# Side-chain swaps in a minibinder against a CsbD-like protein

The binder covered a largely helical surface of a CsbD-like domain-containing protein from the Parcubacteria group, where aliphatic and aromatic side chains lay among lysines and acidic residues. All structures and outcomes here were computed, so they describe predicted interface quality that no experiment has checked.

Target sequence: MVKEVNLDDIQKELREGFGKVGEKFGMVDEKLGKIDTTTGSIHSDLVKHDKKFEGLTESLNKKPDSDEFPQLLDKIFEYTALKIKHDHMKKVIHEKLGVEI

Starting minibinder, 64 residues: MSKVEILMKLVSAYQILLDKQEELVEMIESGDLDEETKEEIIEKIKKISYALDKIEEIIEEVMQ

In silico complex, binder last:
Amino acid sequence: MVKEVNLDDIQKELREGFGKVGEKFGMVDEKLGKIDTTTGSIHSDLVKHDKKFEGLTESLNKKPDSDEFPQLLDKIFEYTALKIKHDHMKKVIHEKLGVEI
Amino acid sequence: MSKVEILMKLVSAYQILLDKQEELVEMIESGDLDEETKEEIIEKIKKISYALDKIEEIIEEVMQ
Repeated sequence: MVKEVNLDDIQKELREGFGKVGEKFGMVDEKLGKIDTTTGSIHSDLVKHDKKFEGLTESLNKKPDSDEFPQLLDKIFEYTALKIKHDHMKKVIHEKLGVEI
Repeated sequence: MSKVEILMKLVSAYQILLDKQEELVEMIESGDLDEETKEEIIEKIKKISYALDKIEEIIEEVMQ
């Protein structure tokens, strides 16, 4: 005789599924908090150095640092690929979830 | 921090959030979740999208 599905087994599966969703949300919330703090700190640093950065940008635009330039290009390339992916994801979210982003 | 270090941190955060957003969308698309749980996930997707947009603004500011 096949074992009957009982309410305790169903509740356990739902709790585990909800627990996994809760774990993913907790990780996102923690990282969003760190990103907000880090983003604010980075922006403040850029504002403080705006005057110095204008002077350095003038020098760098004329003569890029040979060691930093390849690393900058790698990161710009990586970001560009990720942004394309995000733009596609925005379309998916809008079309499938009805959420305007 | 140097420009490279700033970009490394921002791009890393962007990738982590985007990967998580993809996971959340896939969870909704699976169809295994009740409506209350789907609504909670949608709110997280919105929060992640807001953070991604803010990180984009900063990355593009740094690249200028």

The binder's first helix ran along target L72, K75, L82 and M89, and its second returned past target V99, K90 and Y79. Both helices met target H86. Each candidate was made from the running best and compared with it, and every swap refers to the binder.

1. E22I/I28V, both in the first helix, was favored by the calculation over the starting design. Binder E22 had formed a salt bridge with target K85 and rested against target M89. Isoleucine gave up the bridge but kept the methionine, a suitable neighbor for a nonpolar side chain, while the smaller binder V28 still reached target L97. Elsewhere, binder V25 gained target L97, binder S49 gained a hydrogen bond to target H86, and binder Q21 left target M89. Neither swap could be credited alone, and both were carried forward.

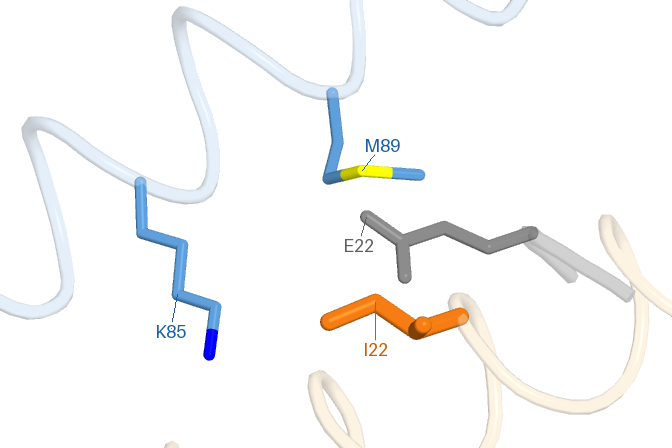
E22I is shown near target K85 and M89, with the old side chain in gray, the new one in orange and target residues in blue. These views use one predicted model apiece and draw its polar contacts as dashes; the text follows the consensus of the predictions, so the two can differ.

2. E61D, in the second helix, came out about level. Binder E61 had no consistent partner, and the shorter aspartate only grazed target K3, while binder V11 picked up target K75. Keeping the same charge at a peripheral position probably changed little. The swap was not kept.

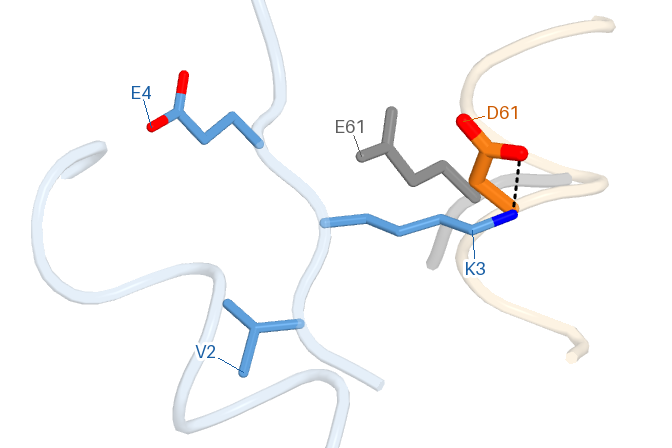
E61D is shown with target V2, K3 and E4.

3. K44W/K46M, in the second helix, was inferior by the score. Binder position 44 lacked a stable target contact both in the running best and as tryptophan, and methionine at 46 lay against target V99 just as lysine had. The pose moved, but the contacts offered no clear cause for the decline. Both lysines stayed.

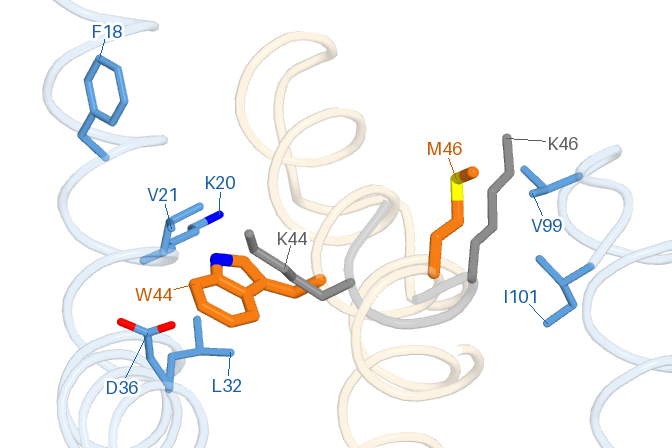
K44W/K46M is shown with target residues including F18, L32, V99 and I101.

4. E29R/E56L was strongly disfavored by the calculation, and the binder could no longer be placed reliably. In the first helix, binder E29 had touched target K96, where arginine could bring like charges together. In the second, binder E56 had lain against target Y79 and K83 and formed a hydrogen bond with target H86, which a leucine side chain cannot do. Either swap might have been responsible, and both were dropped.

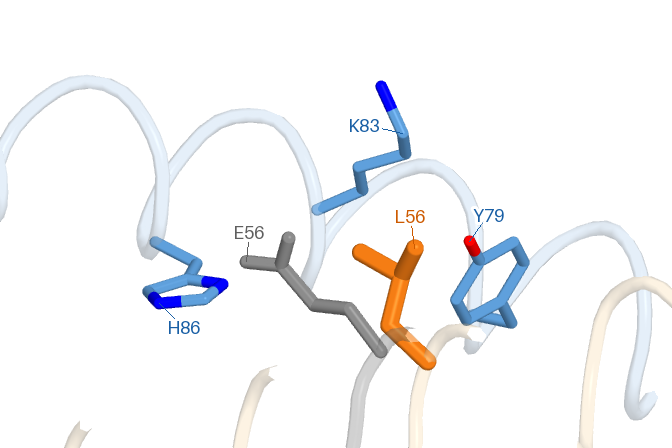
E56L is shown with target Y79, K83 and H86.

5. L18H/L24I, in the first helix, was expected to hurt greatly. Binder L18 had nestled among target L82, K85 and H86, whereas binder L24 had no regular partner. The candidate yielded no trustworthy pose, so its new contacts were unknown. A polar ring in place of a well-packed leucine seemed the likelier cause, although the swaps were not separated. The running best stood.

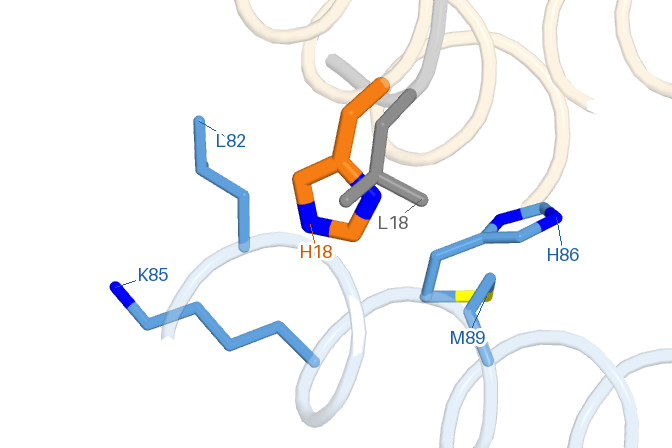
L18H is shown with target L82, K85, H86 and M89.

6. K3P made no appreciable difference to the score. Binder K3 had leaned on target L72, and in a shifted pose the proline met target L56 instead. Proline usually disrupts a helix but is more easily accommodated in its first turn, which may explain the tolerance here. The candidate was set aside.

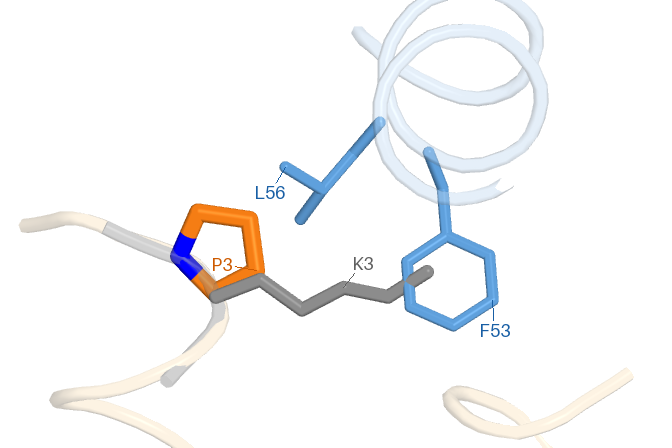
K3P is shown with target F53 and L56, with the old binder laid onto the new pose.

7. K20L/V62I, one swap in each helix, was neither favored nor disfavored. Neither original residue had held a consistent contact. After the binder shifted, its L20 lay against target K31 and its I62 brushed target L46, while binder K9, L24 and M27 reached target I42, V28 and K24, respectively. This extra contact brought no predicted benefit, and neither swap was retained.

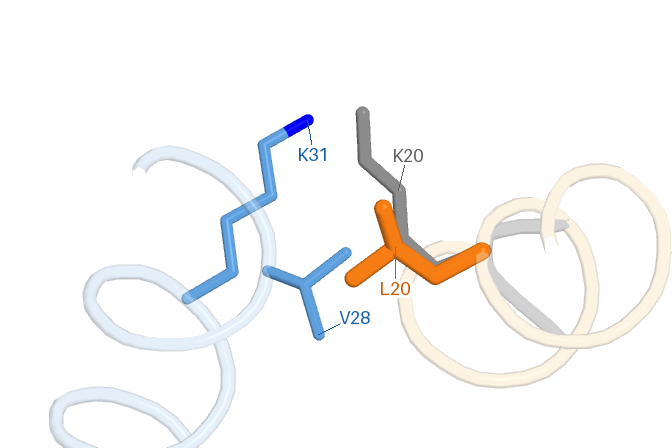
K20L is shown with target V28 and K31, with the old binder laid onto the new pose.

8. V11N, in the first helix, was superior by the score. Valine had simply rested against target E78. Asparagine formed hydrogen bonds to that glutamate and to the backbone of target K75, and also touched target Y79. The pose adjusted, and binder L18 lost contact with target L82. As the only swap, V11N accounted for the gain, probably because a compact amide could satisfy polar groups that valine could only cover. This candidate became the running best.

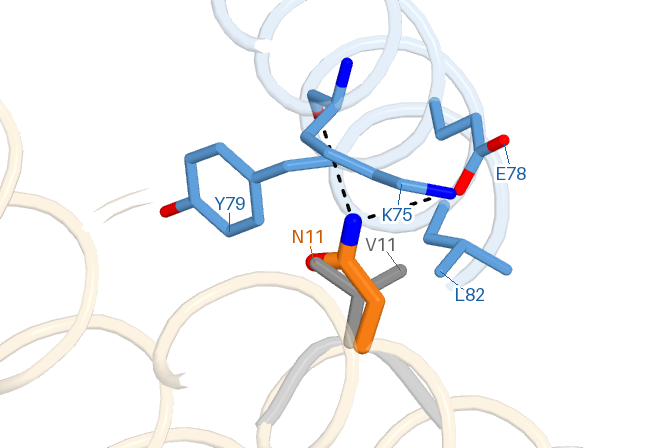
V11N is shown with target K75, E78, Y79 and L82, with the old binder laid onto the new pose.

9. K20R was expected neither to help nor to hurt. Binder K20, in the first helix, had no lasting contact, and arginine only skimmed target I35 in a shifted pose. Exchanging one long, positive side chain for another apparently mattered little at this edge of the interface. Lysine remained.

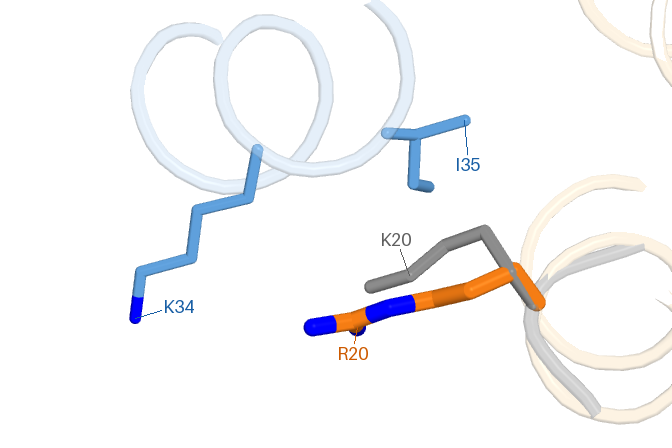
K20R is shown with target K34 and I35, with the old binder laid onto the new pose.

10. D53E/I59Q, in the second helix, was far inferior by the score. Binder E53 preserved the salt bridge to target K90, and binder Q59 still met target Y79, but the pose moved and binder E60 lost its packing against that tyrosine. Glutamine may have covered the aromatic ring less well than isoleucine, or the longer acid may have displaced the helix. The pair was discarded.

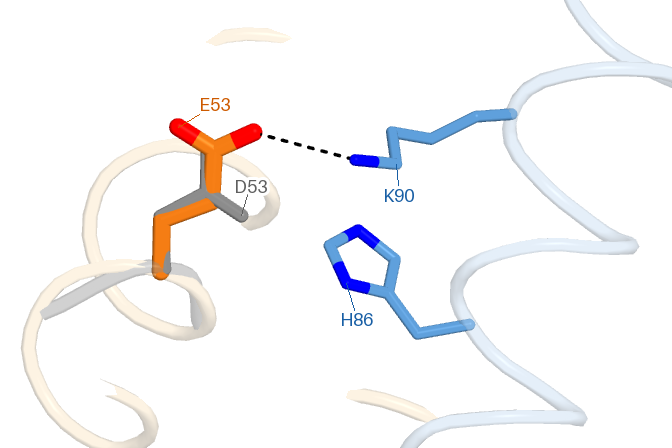
D53E is shown with target H86 and K90, with the old binder laid onto the new pose.

11. N11W/K47I was heavily disfavored by the calculation, leaving no dependable pose. Binder K47, in the second helix, had no steady partner, while binder N11 had engaged target K75, E78 and Y79. Tryptophan was plausibly too bulky for that site and unable to reproduce the amide's hydrogen bonds, though an effect of K47I could not be excluded. Neither swap went forward.

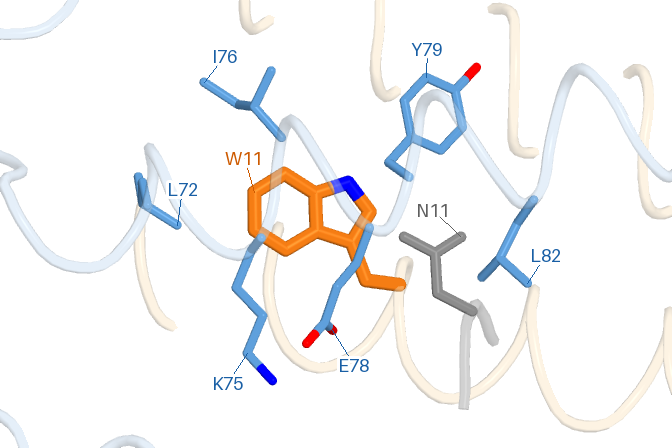
N11W is shown with target residues including K75, E78 and Y79.

12. I22V/I48V, which shortened a side chain in each helix, was expected to hurt. Binder V22 still touched target M89, and position 48 had no consistent target contact in either form. Binder K20 and Q21 even gained target V28 and M89, respectively, so the contacts did not explain the result. Looser packing, at the interface or within the binder, was one possibility. Both isoleucines stayed.

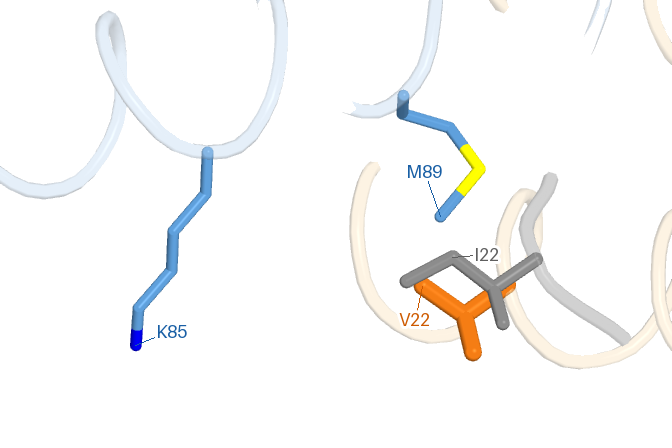
I22V is shown with target K85 and M89.

13. A13L/Y14R, in the first helix, proved much inferior by the score. Binder Y14 had fitted against target L82, K83 and H86, with a hydrogen bond to the histidine. Arginine kept target L82 but turned to target Y79, bonding to its backbone, and binder L13 reached target I42 where alanine had had no partner. The shifted pose added packing elsewhere, yet binder N11 lost its bond to target E78 and binder E56 left target K83. Losing the aromatic contact with target H86 may have outweighed the gains, although A13L could also have driven the shift. The candidate was dropped.

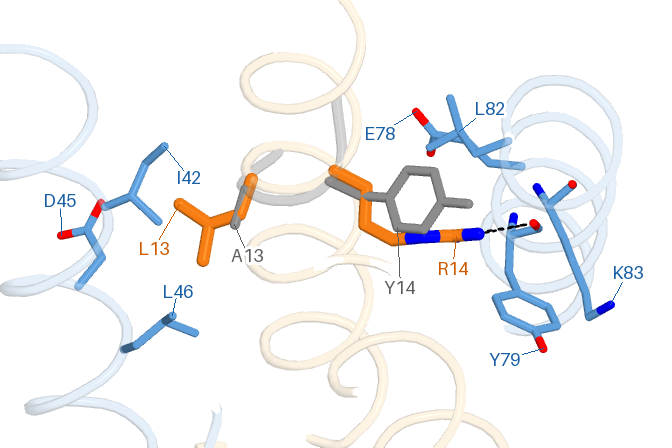
A13L/Y14R is shown with target residues including I42, Y79, L82 and K83, with the old binder laid onto the new pose.

14. L10V/M63D was expected to hurt severely. Binder position 10, in the first helix, had no stable contact before or after. At the end of the second helix, binder M63 had covered target I76 and Y79, whereas aspartate engaged neither and the pose moved. A short, charged side chain probably suited this hydrophobic patch poorly, though L10V may have contributed. The running best was unchanged.

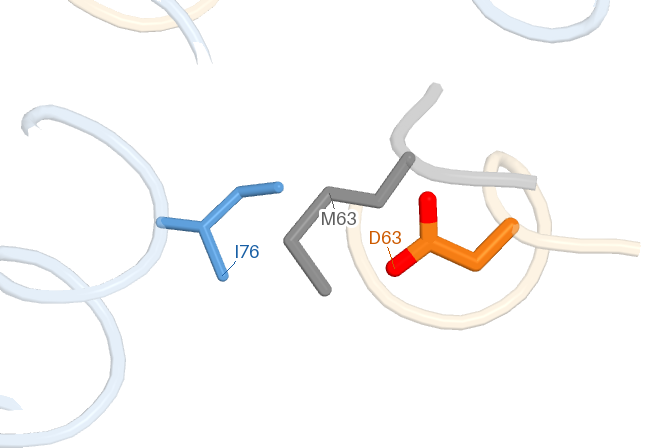
M63D is shown with target I76, with the old binder laid onto the new pose.

15. M27V/E56L was sharply disfavored by the calculation, and the binder's placement became uncertain. Binder M27, in the first helix, had no regular target contact. E56L had now accompanied the same outcome alongside different swaps, which suggested, without isolating it, that the glutamate's hydrogen bond to target H86 mattered despite the nearby negative charge of target D87. Both swaps were rejected.

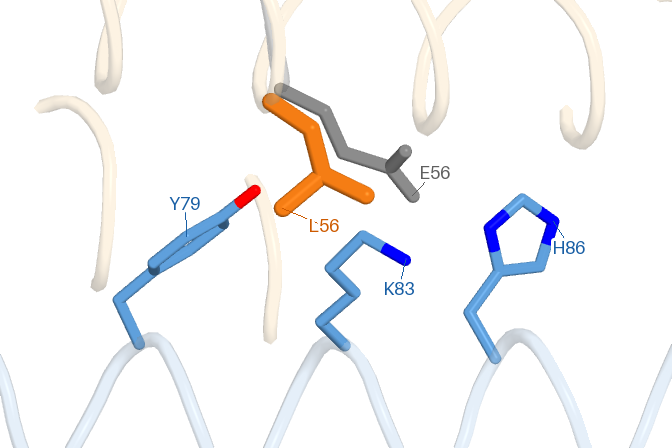
E56L is shown with target Y79, K83 and H86, with the variant laid onto the earlier design's pose.

16. I6K/S49D was expected to help. In the first helix, binder I6 had lacked a steady partner, and lysine only grazed target L46. In the second, aspartate at 49 gave up serine's contact with target I101, kept the hydrogen bond to target H86 and added a salt bridge to target K90. As the pose shifted, binder L18 regained target L82 and binder I22 reached target K85. The new charge pair was the most plausible explanation, though the swaps were not tested apart. Both entered the running best.

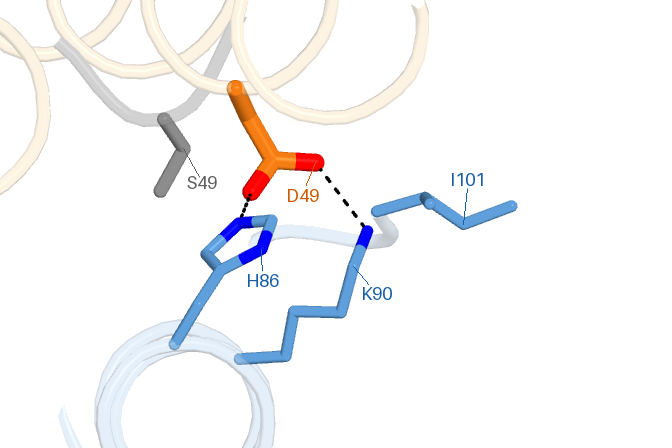
S49D is shown with target H86, K90 and I101.

17. L17T/K44I left the score essentially unchanged. Binder position 17, in the first helix, exchanged target I35 for target F18 as the pose moved. In the second helix, binder K44 had by now formed a salt bridge with target D29 and touched target L32, whereas isoleucine lay against target F25. The new contacts may have offset the lost ones, and the candidate was not adopted.

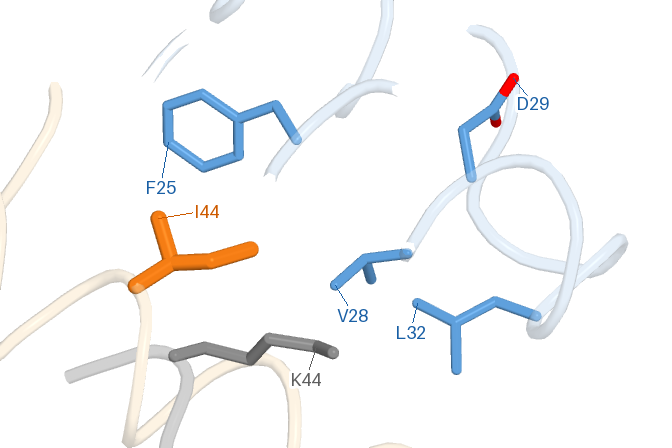
K44I is shown with target F25, V28, D29 and L32.

The overall best was candidate 16, which carried I6K/V11N/E22I/I28V/S49D. It was far superior to the starting design by the score, and its interface was predicted with confidence.

Final sequence: MSKVEKLMKLNSAYQILLDKQIELVEMVESGDLDEETKEEIIEKIKKIDYALDKIEEIIEEVMQ

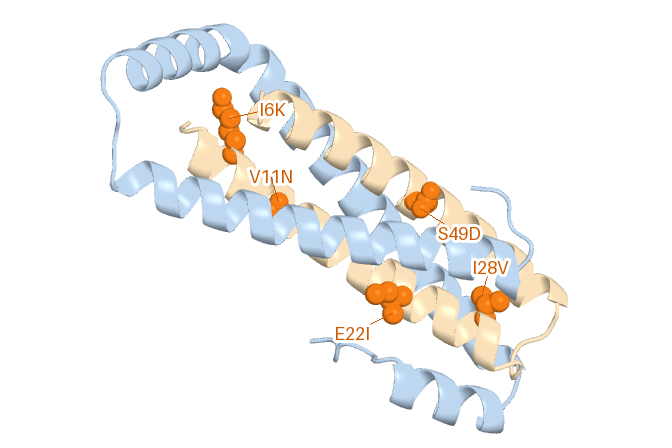
The whole final complex is shown with the target in pale blue, the binder in pale orange and the side chains that differ from the start as orange spheres.

The predictions favored a binder that combined nonpolar packing with well-placed polar groups along the target helix from L72 to L97. Target H86 sat at the center, hydrogen-bonded to binder Y14, D49 and E56, while target K90 paired with the short acids at binder 49 and 53. Binder position 11 was best served by a small amide facing target E78 and the backbone of target K75. Around these, the preferred design kept hydrophobic side chains: binder L18 on target L82, binder I22 and V25 on target M89, binder V28 on target L97, and binder I59 and M63 on target Y79.

The predictions argued against bulk at binder position 11, arginine at 14, polar or charged residues at 18, 59 and 63, and leucine at 56, though each warning came from paired swaps. The changes tried at binder positions 3, 20, 61 and 62 brought no predicted gain, even when they added contacts.